# Fitting a minibinder to a Planctomycetia cupin

The target is a cupin type-2 domain-containing protein from Planctomycetia, possibly just one domain of it: MQRCGSKLGYQRGLWVAHERWECKRMIVLKEEQLPWSVVPRITTRVHAQAALGTRQTTLWEQRIEPGGFIPIHYHDTEEVITVLEGAITLNDGESHRTLHAPATLLIPANELHGIEVHGNDQVHLVAAFPTATPRIFDVNGNPRPLPQNDLETTRNELERDEPHDE

The starting design is a 66-residue minibinder: SVSEEDLEEARRIYEELVARAKANGIEPAEKEGGFSTFEEFLQYYLIAKRNGILDELVEYFRKLYS

Folding the sequences together gives this model.
């Protein structure tokens, strides 16, 4: 793990250095080297999350085949989902409705949502969170695991293989 | 509503999967796509059955908890 420098605020007596483990340089990720997480009918690729070096942002890409679904759940932050291709049946905990691409969902924190593919076309969507460490909760408030890829291995390989300014 | 037949089938599959996970030292809820309660599994069961992918879902969990 590459250590980035300390942040200092003040001279003697009032401030302390904080060690930072995150790199502040621009990182270019090669998408073909980012792994896909696979559950039935759903593939997920994480483009940005704490394990990949962001501090304030998560970005996921998902492809959902006909018959695939994301169970009803919520997050403790807002989420933005843009459906780029296909159609979904959205369950908001009270009703169901069909949305056809292109469509963007602005989902407030703590609002229930679940997604099923509508029809016979693959759904392609991206999801963004205003946190690098998003959380997923079921209807009873029990935490659920995130899509789990080998993100630390990918980051280490990319950092070693990426050209950087000398 | 949930039929008695679906409820009984969902319970039987749930108990099989929990027993398999226990036999292999796996906590079901800690795996991606997993479940923590029968009620949660029942939701997955009903949606998967409605969408014609129940066998695929069950096979996924059998492999996940091996």
């Amino acid at each position: 793990m590459q250590r980035c420098g300390s942040k200092l605020g003040y001279q003697r007596g009032l401030w302390v250095a904080h060690e930072r483990w995150e790199c502040k340089r621009m990182i270019v990720l090669k998408e073909e080297q980012l792994p896909w997480s696979v559950v039935p009918r759903i593939t997920t690729r994480v483009h940005a999350q704490a394990a990949l070096g962001t501090r304030q942002t998560t970005l996921w890409e998902q492809r959902i085949e006909p018959g695939g679904f994301i169970p009803i759940h919520y997050h403790d932050t807002e989420e933005v989902i843009t459906v780029l291709e296909g159609a979904i049946t959205l369950n908001d905990g009270e009703s169901h409705r069909t949305l056809h691409a292109p469509a963007t969902l602005l989902i407030p924190a703590n609002e229930l949502h679940g997604i099923e593919v509508h029809g016979n076309d693959q759904v392609h969507l991206v999801a963004a969170f205003p946190t690098a460490t998003p959380r997923i909760f079921d209807v009873n408030g029990n935490p659920r695991p995130l899509p789990q890829n080998d993100l630390e291995t990918t980051r280490n390989e990319l950092e070693r293989d990426e050209p950087h300014d000398e | 509503s949930v039929s008695e037949e679906d409820l009984e089938e969902a319970r039987r599959i749930y108990e099989e999967l929990v027993a398999r996970a226990k036999a292999n030292g796996i906590e079901p809820a800690e795996k991606e796509g997993g479940f923590s309660t029968f009620e949660e599994f029942l939701q997955y069961y009903l949606i998967a059955k409605r969408n014609g992918i129940l066998d695929e879902l069950v096979e996924y969990f059998r492999k996940l908890y091996s």

The site on the target is mostly loops. It includes the stretch from V38 to R41, a patch formed by G67, F69, P71 and I72, the strand residue E116, and a loop from D138 to P145. The binder meets it with helices 2 and 3 and the loop before helix 2.

Every structure here is modeled, and every verdict on binding is a prediction drawn from those models, with nothing measured. Each variant is built on the running best, initially the starting design, and compared with it. Replacements always refer to the binder.

## 1. Positions 30, 36 and 56

The binder is changed by E30→L + S36→D + E56→I, and predicted binding suffers badly. Binder E56, on helix 3, lies against target R41 and forms a salt bridge with it. Isoleucine has no charge to offer and only grazes target P40 and R41. The two loop positions are marginal before and after, with 30 near target P145 and 36 near N142 and R144. The missing salt bridge is the likeliest cost.

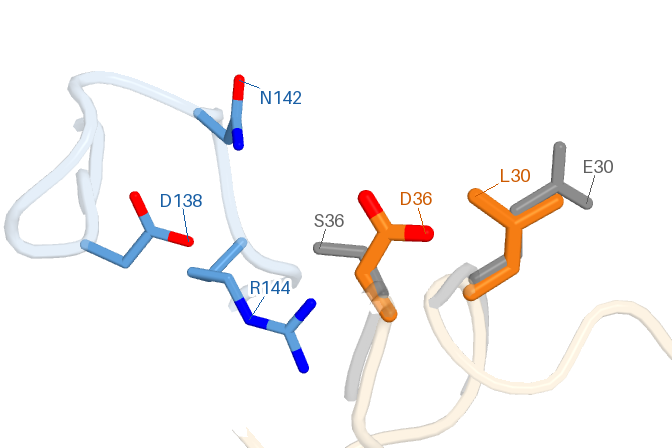
S36→D and E30→L with target D138, N142 and R144; in all close-ups, old side chains are gray, new ones orange and target residues blue. The close-ups each come from a single predicted structure, whose polar contacts are dashed; the description keeps to bonds found in a majority of the models.

## 2. Positions 35, 40 and 56

The F35→L + E40→A + E56→I variant is predicted to bind far less strongly. Two salt bridges go at once: binder E40, on helix 2, to target R144, and binder E56 to target R41. I56 does settle against target P40, but that seems poor compensation. In the binder's loop, position 35 gives up a faint contact with target R144, and E32 loses its hold on target S37, V39 and P147.

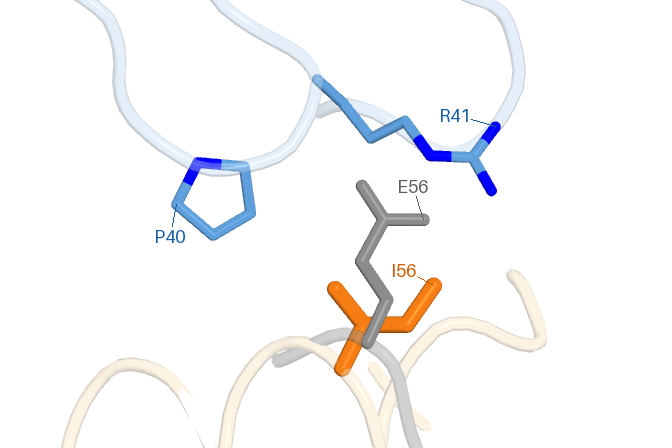
E56→I with target P40 and R41.

## 3. Positions 47 and 65

As a result of I47→L + Y65→F, predicted affinity rises. Binder I47, on helix 2, rests against target F69 and E116. Leucine keeps both and adds P71. It branches one carbon farther from the backbone, which may help it reach across the two nonpolar rings. Position 65, on helix 3, stays clear of the target, so leucine is the more plausible cause, though it is not tested alone. Both replacements enter the running best.

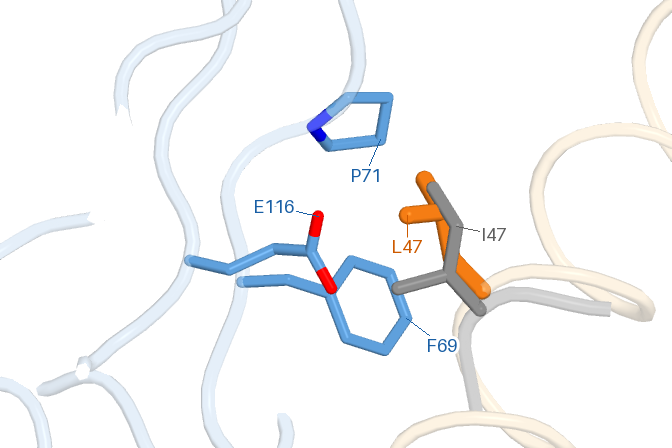
I47→L with target F69, P71 and E116.

## 4. Positions 29, 47 and 51

With A29→L + L47→Y + N51→D, the variant falls far below the running best in predicted binding. The model cannot place it reliably, so only the old contacts offer clues. Tyrosine may be too large for the space binder L47 fills. Aspartate removes the amide through which binder N51 hydrogen-bonds to target E116 and puts a negative charge in its place. Binder A29 has only a glancing contact to lose, with target P145.

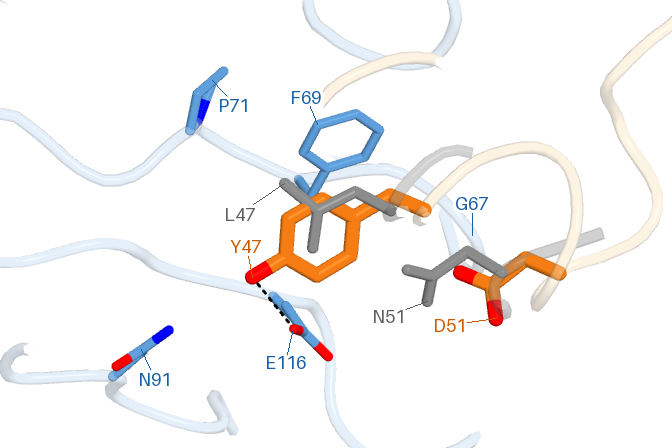
L47→Y and N51→D with target G67, F69, P71, N91 and E116.

## 5. Positions 35 and 47

The change is F35→Q + L47→M, and the predicted verdict is destabilizing for binding. Methionine reaches the same target residues as leucine, F69, P71 and E116, while Q35 has no lasting partner. The loop's contacts shift: binder E32 leaves target V39, P147 and Q148, while binder S36 and E39 gain hydrogen bonds to target N142 and N140, respectively. These trades do not clearly explain the decline, and the variant is dropped.

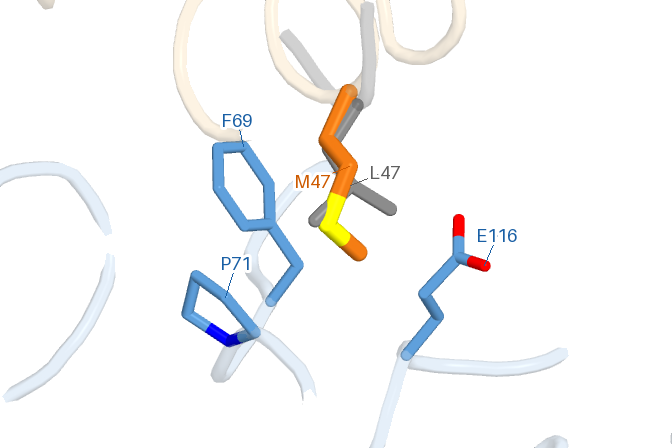
L47→M with target F69, P71 and E116.

## 6. Positions 32, 51 and 60

Changing the binder by E32→P + N51→K + Y60→F greatly impairs predicted binding. Binder E32 hydrogen-bonds to target S37 and the Q148 backbone and lies against V39 and P147. Proline trades all of this for a contact with target N149.

K51 looks attractive, with a salt bridge to target E116 and a hydrogen bond to the V117 backbone. But it lacks asparagine's contact with target F69, and nearby binder I53 leaves target G67. On helix 3, F60 still covers target V39 and P40, as tyrosine does.

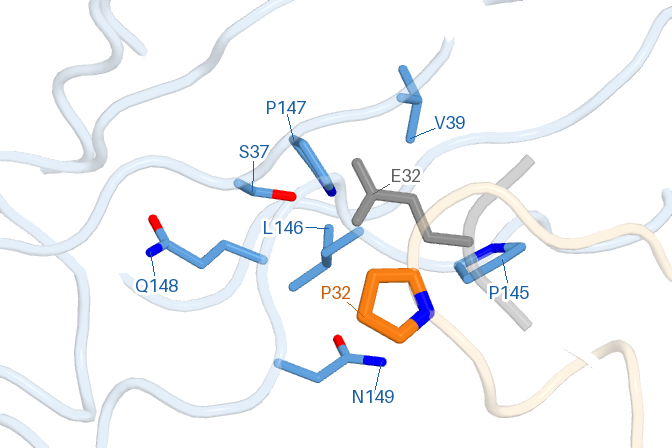
E32→P with target S37, V39 and P145 through N149.

## 7. Positions 29, 32 and 47

The A29→Q + E32→A + L47→I variant is expected to bind less strongly. Alanine loses the hydrogen bonds of binder E32 and only skims target P145 to P147. Isoleucine at 47 again falls short of target P71. Binder Q29 and K31 gain backbone hydrogen bonds to target R144, apparently too little to offset the losses.

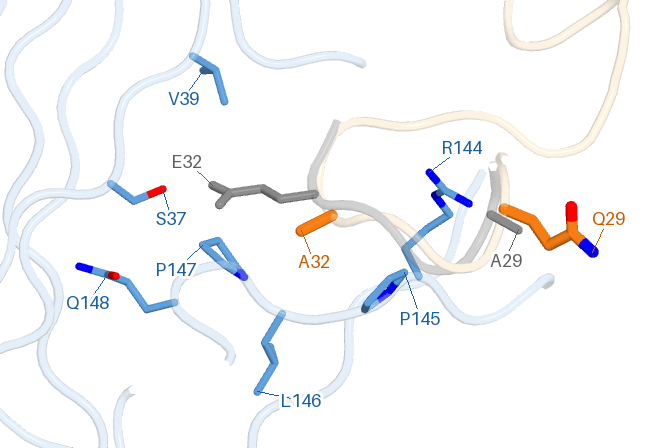
E32→A and A29→Q with target S37, V39 and R144 through Q148.

## 8. Positions 30, 51 and 60

With E30→L + N51→K + Y60→F, predicted affinity is lost. L30 remains peripheral and F60 keeps its contacts. K51 again bridges to target E116, but binder I53 again leaves target G67, and now binder L47 leaves target P71 too. Small gains at binder K31, S36 and E40 do not rescue it. The long lysine may disturb the fit around it.

Variant 6 differs only in carrying E32→P instead of E30→L, and its larger drop suggests that proline is the costlier of those two.

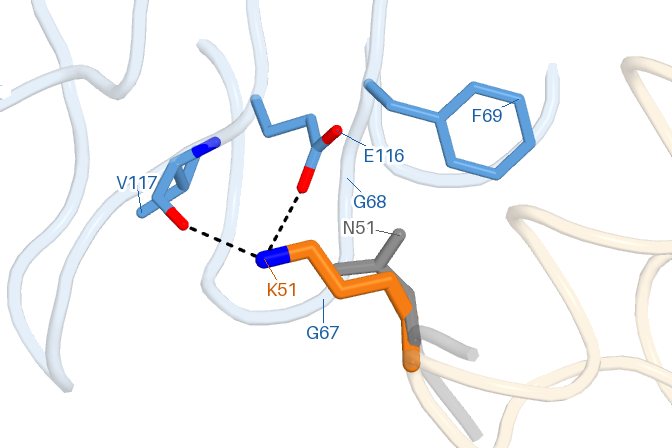
N51→K with target G67, G68, F69, E116 and V117.

## 9. Positions 48, 51 and 56

The set A48→I + N51→R + E56→I underperforms the running best by a wide predicted margin. No trustworthy arrangement of the complex emerges. Binder A48 and N51 both sit against target F69, where larger side chains may not fit. Isoleucine at 56 also rules out the salt bridge to target R41. Any of the three could contribute.

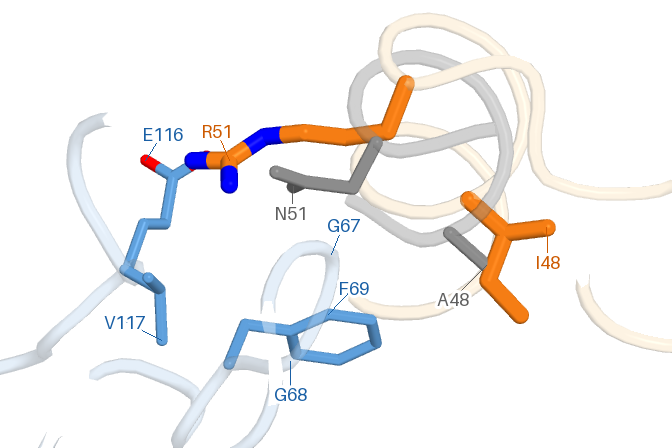
N51→R and A48→I, laid onto the earlier design's pose, with target G67, G68, F69, E116 and V117.

## 10. Positions 43 and 47

For Q43→F + L47→A, the prediction is strongly destabilizing for binding, and the binder's placement becomes uncertain. Alanine removes most of the side chain that spans target F69, P71 and E116, probably leaving a gap. Binder Q43, one helical turn away, only brushes target I72 and V139, and a ring there does not appear to make up the difference.

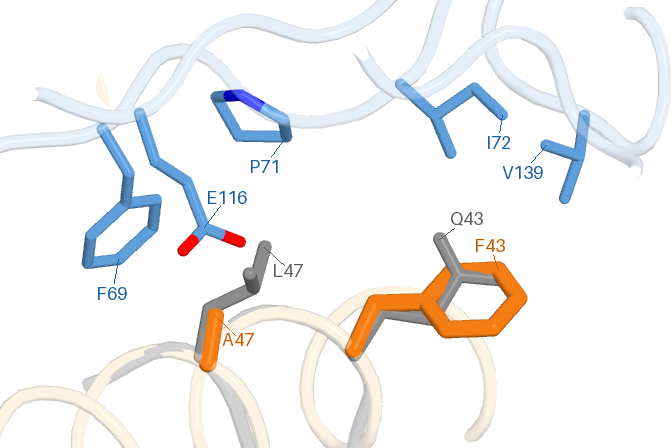
L47→A and Q43→F with target F69, P71, I72, E116 and V139.

## 11. Positions 31, 40 and 51

The binder takes K31→F + E40→W + N51→E, and a large impairment of predicted binding follows. Tryptophan touches target P71, D138 and R144, and binder Q43 gains contacts with target P71 and the I72 backbone. Yet the salt bridge to target R144 is gone. E51 replaces a hydrogen bond to target E116 with likely repulsion, and binder I53 leaves target G67. Position 31 stays marginal. Extra surface seems unable to pay for poorly matched charges.

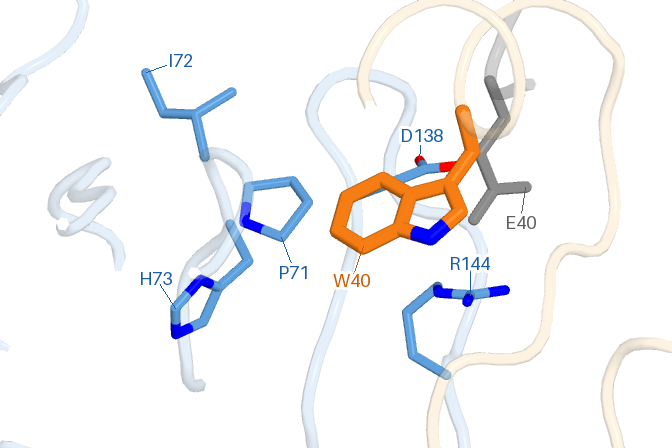
E40→W with target P71, I72, H73, D138 and R144.

## 12. Positions 32, 44 and 57

The E32→R + Y44→D + L57→Y variant is predicted to bind much more weakly. Its modeled position is too uncertain for new contacts to be read. Aspartate strips away the binder ring that lies on target P71, a plausible major cost. Arginine also reverses the charge at loop position 32, and tyrosine adds bulk at 57, near target P40.

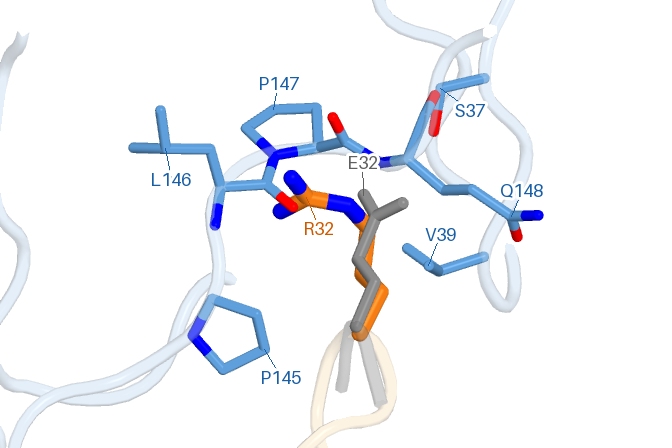
E32→R, laid onto the earlier design's pose, with target S37, V39 and P145 through Q148.

## 13. Positions 32, 50 and 56

As a result of E32→N + R50→Y + E56→D, predicted affinity falls sharply. N32 keeps most of glutamate's contacts, missing only the bond to the target Q148 backbone. Y50 cannot reproduce the salt bridge from binder R50 to target E116. D56 still pairs with target R41, but the shorter side chain no longer lies against P40 and R41. Both charge and reach may matter here.

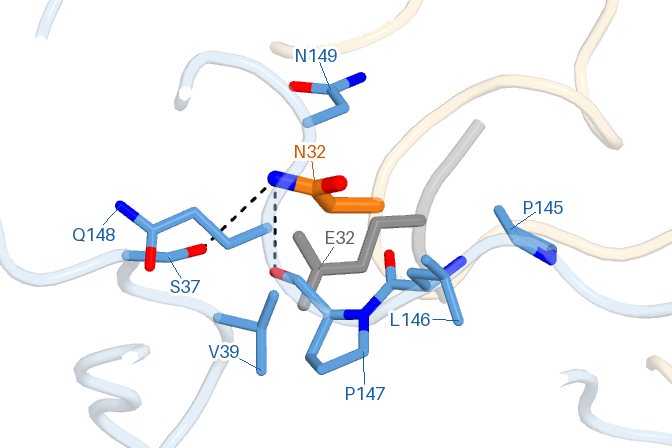
E32→N with target S37, V39 and P145 through N149.

## 14. Positions 12, 32 and 33

The set R12→E + E32→H + G33→T outperforms the running best in predicted binding. Histidine abandons glutamate's hydrogen bonds, makes a new one to the target P145 backbone, and rests against L146 and P147. T33 takes over the contact with target V39, where glycine only grazed R144. Position 12, on helix 1, is away from the interface. No single replacement can be credited, but the loop's original contacts are evidently replaceable. All three carry forward.

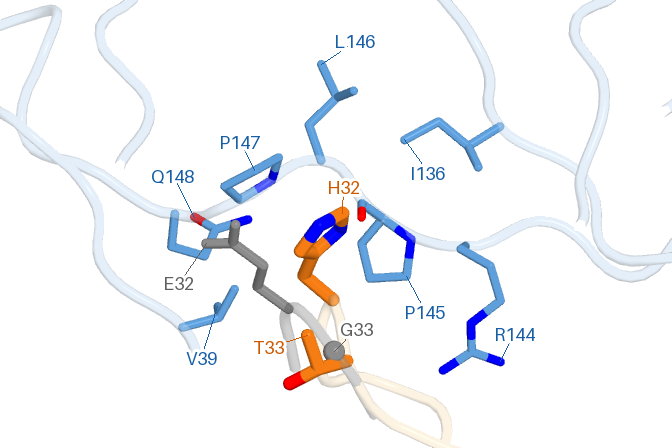
E32→H and G33→T with target V39, I136 and R144 through Q148.

## 15. Positions 32, 33 and 35

The change is H32→Q + T33→G + F35→M, and the predicted verdict is stabilizing for binding. The replaced residues themselves make fewer contacts: Q32 and G33 merely skim the target around P145, and M35 has no regular partner.

The gains come elsewhere. Binder Y44 hydrogen-bonds to target R144, binder S36 meets target N142, and binder E56 lies against target P40. A more flexible, less engaged loop may let the helices seat better. This variant becomes the running best.

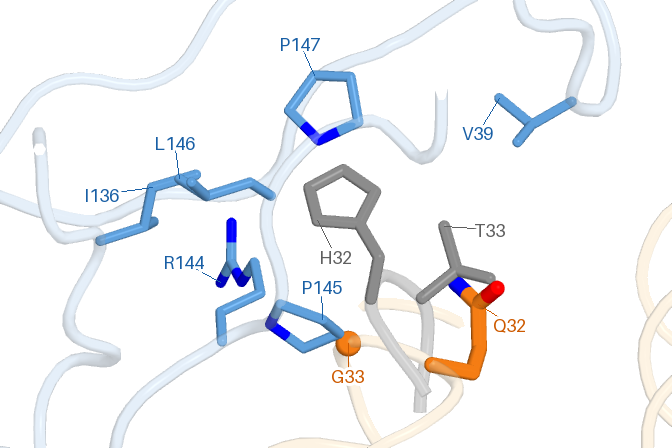
H32→Q and T33→G with target V39, I136 and R144 through P147.

## 16. Positions 47 and 60

The binder is changed by L47→I + Y60→F, and predicted binding is greatly impaired. Isoleucine once more misses target P71, and binder S36 slips from target N142. F60 keeps target V39 and P40. The pattern at 47 agrees with variants 3 and 7, but the missing hydroxyl at 60 may share the blame for so large a drop.

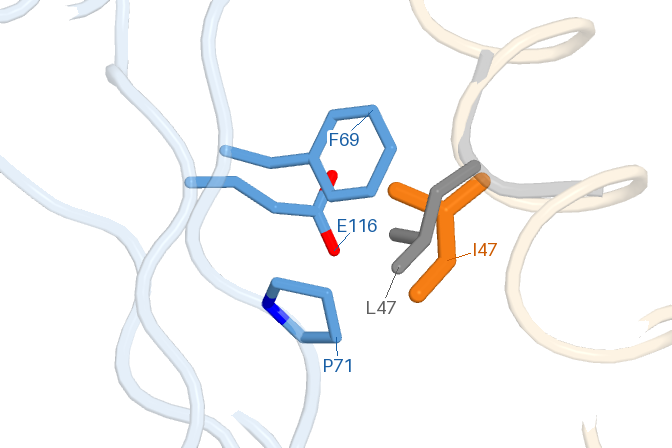
L47→I with target F69, P71 and E116.

## 17. Positions 29, 44 and 50

The A29→Y + Y44→F + R50→N variant is expected to bind far less strongly. Without its hydroxyl, the ring at 44 loses the hydrogen bond to target R144 and shifts from P71 and R144 to F69. N50 cannot keep the salt bridge to target E116, and Y29 finds no partner. Binder N51 and L57 pick up contacts with target F69, but the polar losses apparently weigh more.

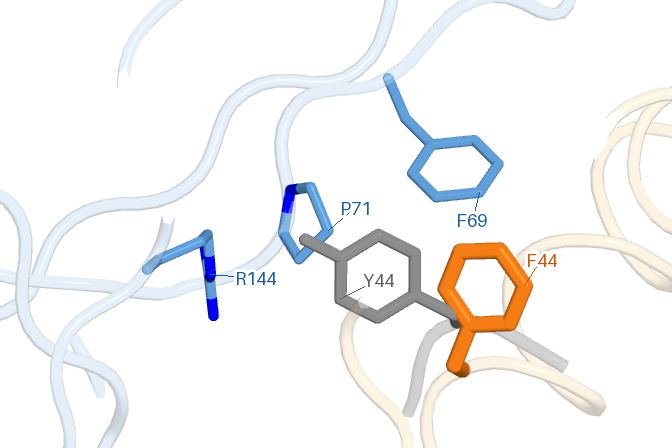
Y44→F with target F69, P71 and R144.

## What this target wants

The best design overall is variant 15: SVSEEDLEEAREIYEELVARAKANGIEPAEKQGGMSTFEEFLQYYLLAKRNGILDELVEYFRKLFS

It differs from the start by R12→E + E32→Q + F35→M + I47→L + Y65→F. Its modeled interface is confident, and its predicted binding is far better than the starting design's.

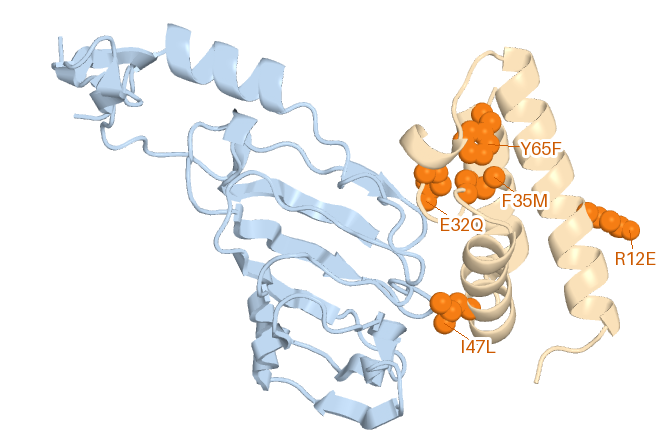
The whole final complex, with the target pale blue, the binder pale orange, and side chains that differ from the start as orange spheres.

Every variant combines replacements, so preferences at single positions are inferences. At the center, the predictions favor a close nonpolar fit to target F69 and P71: leucine at binder 47, a small alanine at 48, and tyrosine at 44, whose hydroxyl can reach target R144. On helix 3, binder I53 lies against target R41, G67 and F69, while L57 and Y60 cover target P40, with Y60 also reaching V39.

Around that center, they favor complementary charges: binder E40 for target R144, binder E56 for target R41, and binder R50 for target E116. Binder 51 does best as a compact, neutral asparagine that hydrogen-bonds to target E116. The loop at binder 32 to 35 appears to need little direct contact.

The predictions disfavor giving up those salt bridges, even for more surface, along with either charge at binder 51, loss of the tyrosine at 44, and swapping leucine at 47 for something smaller, bulkier or differently shaped.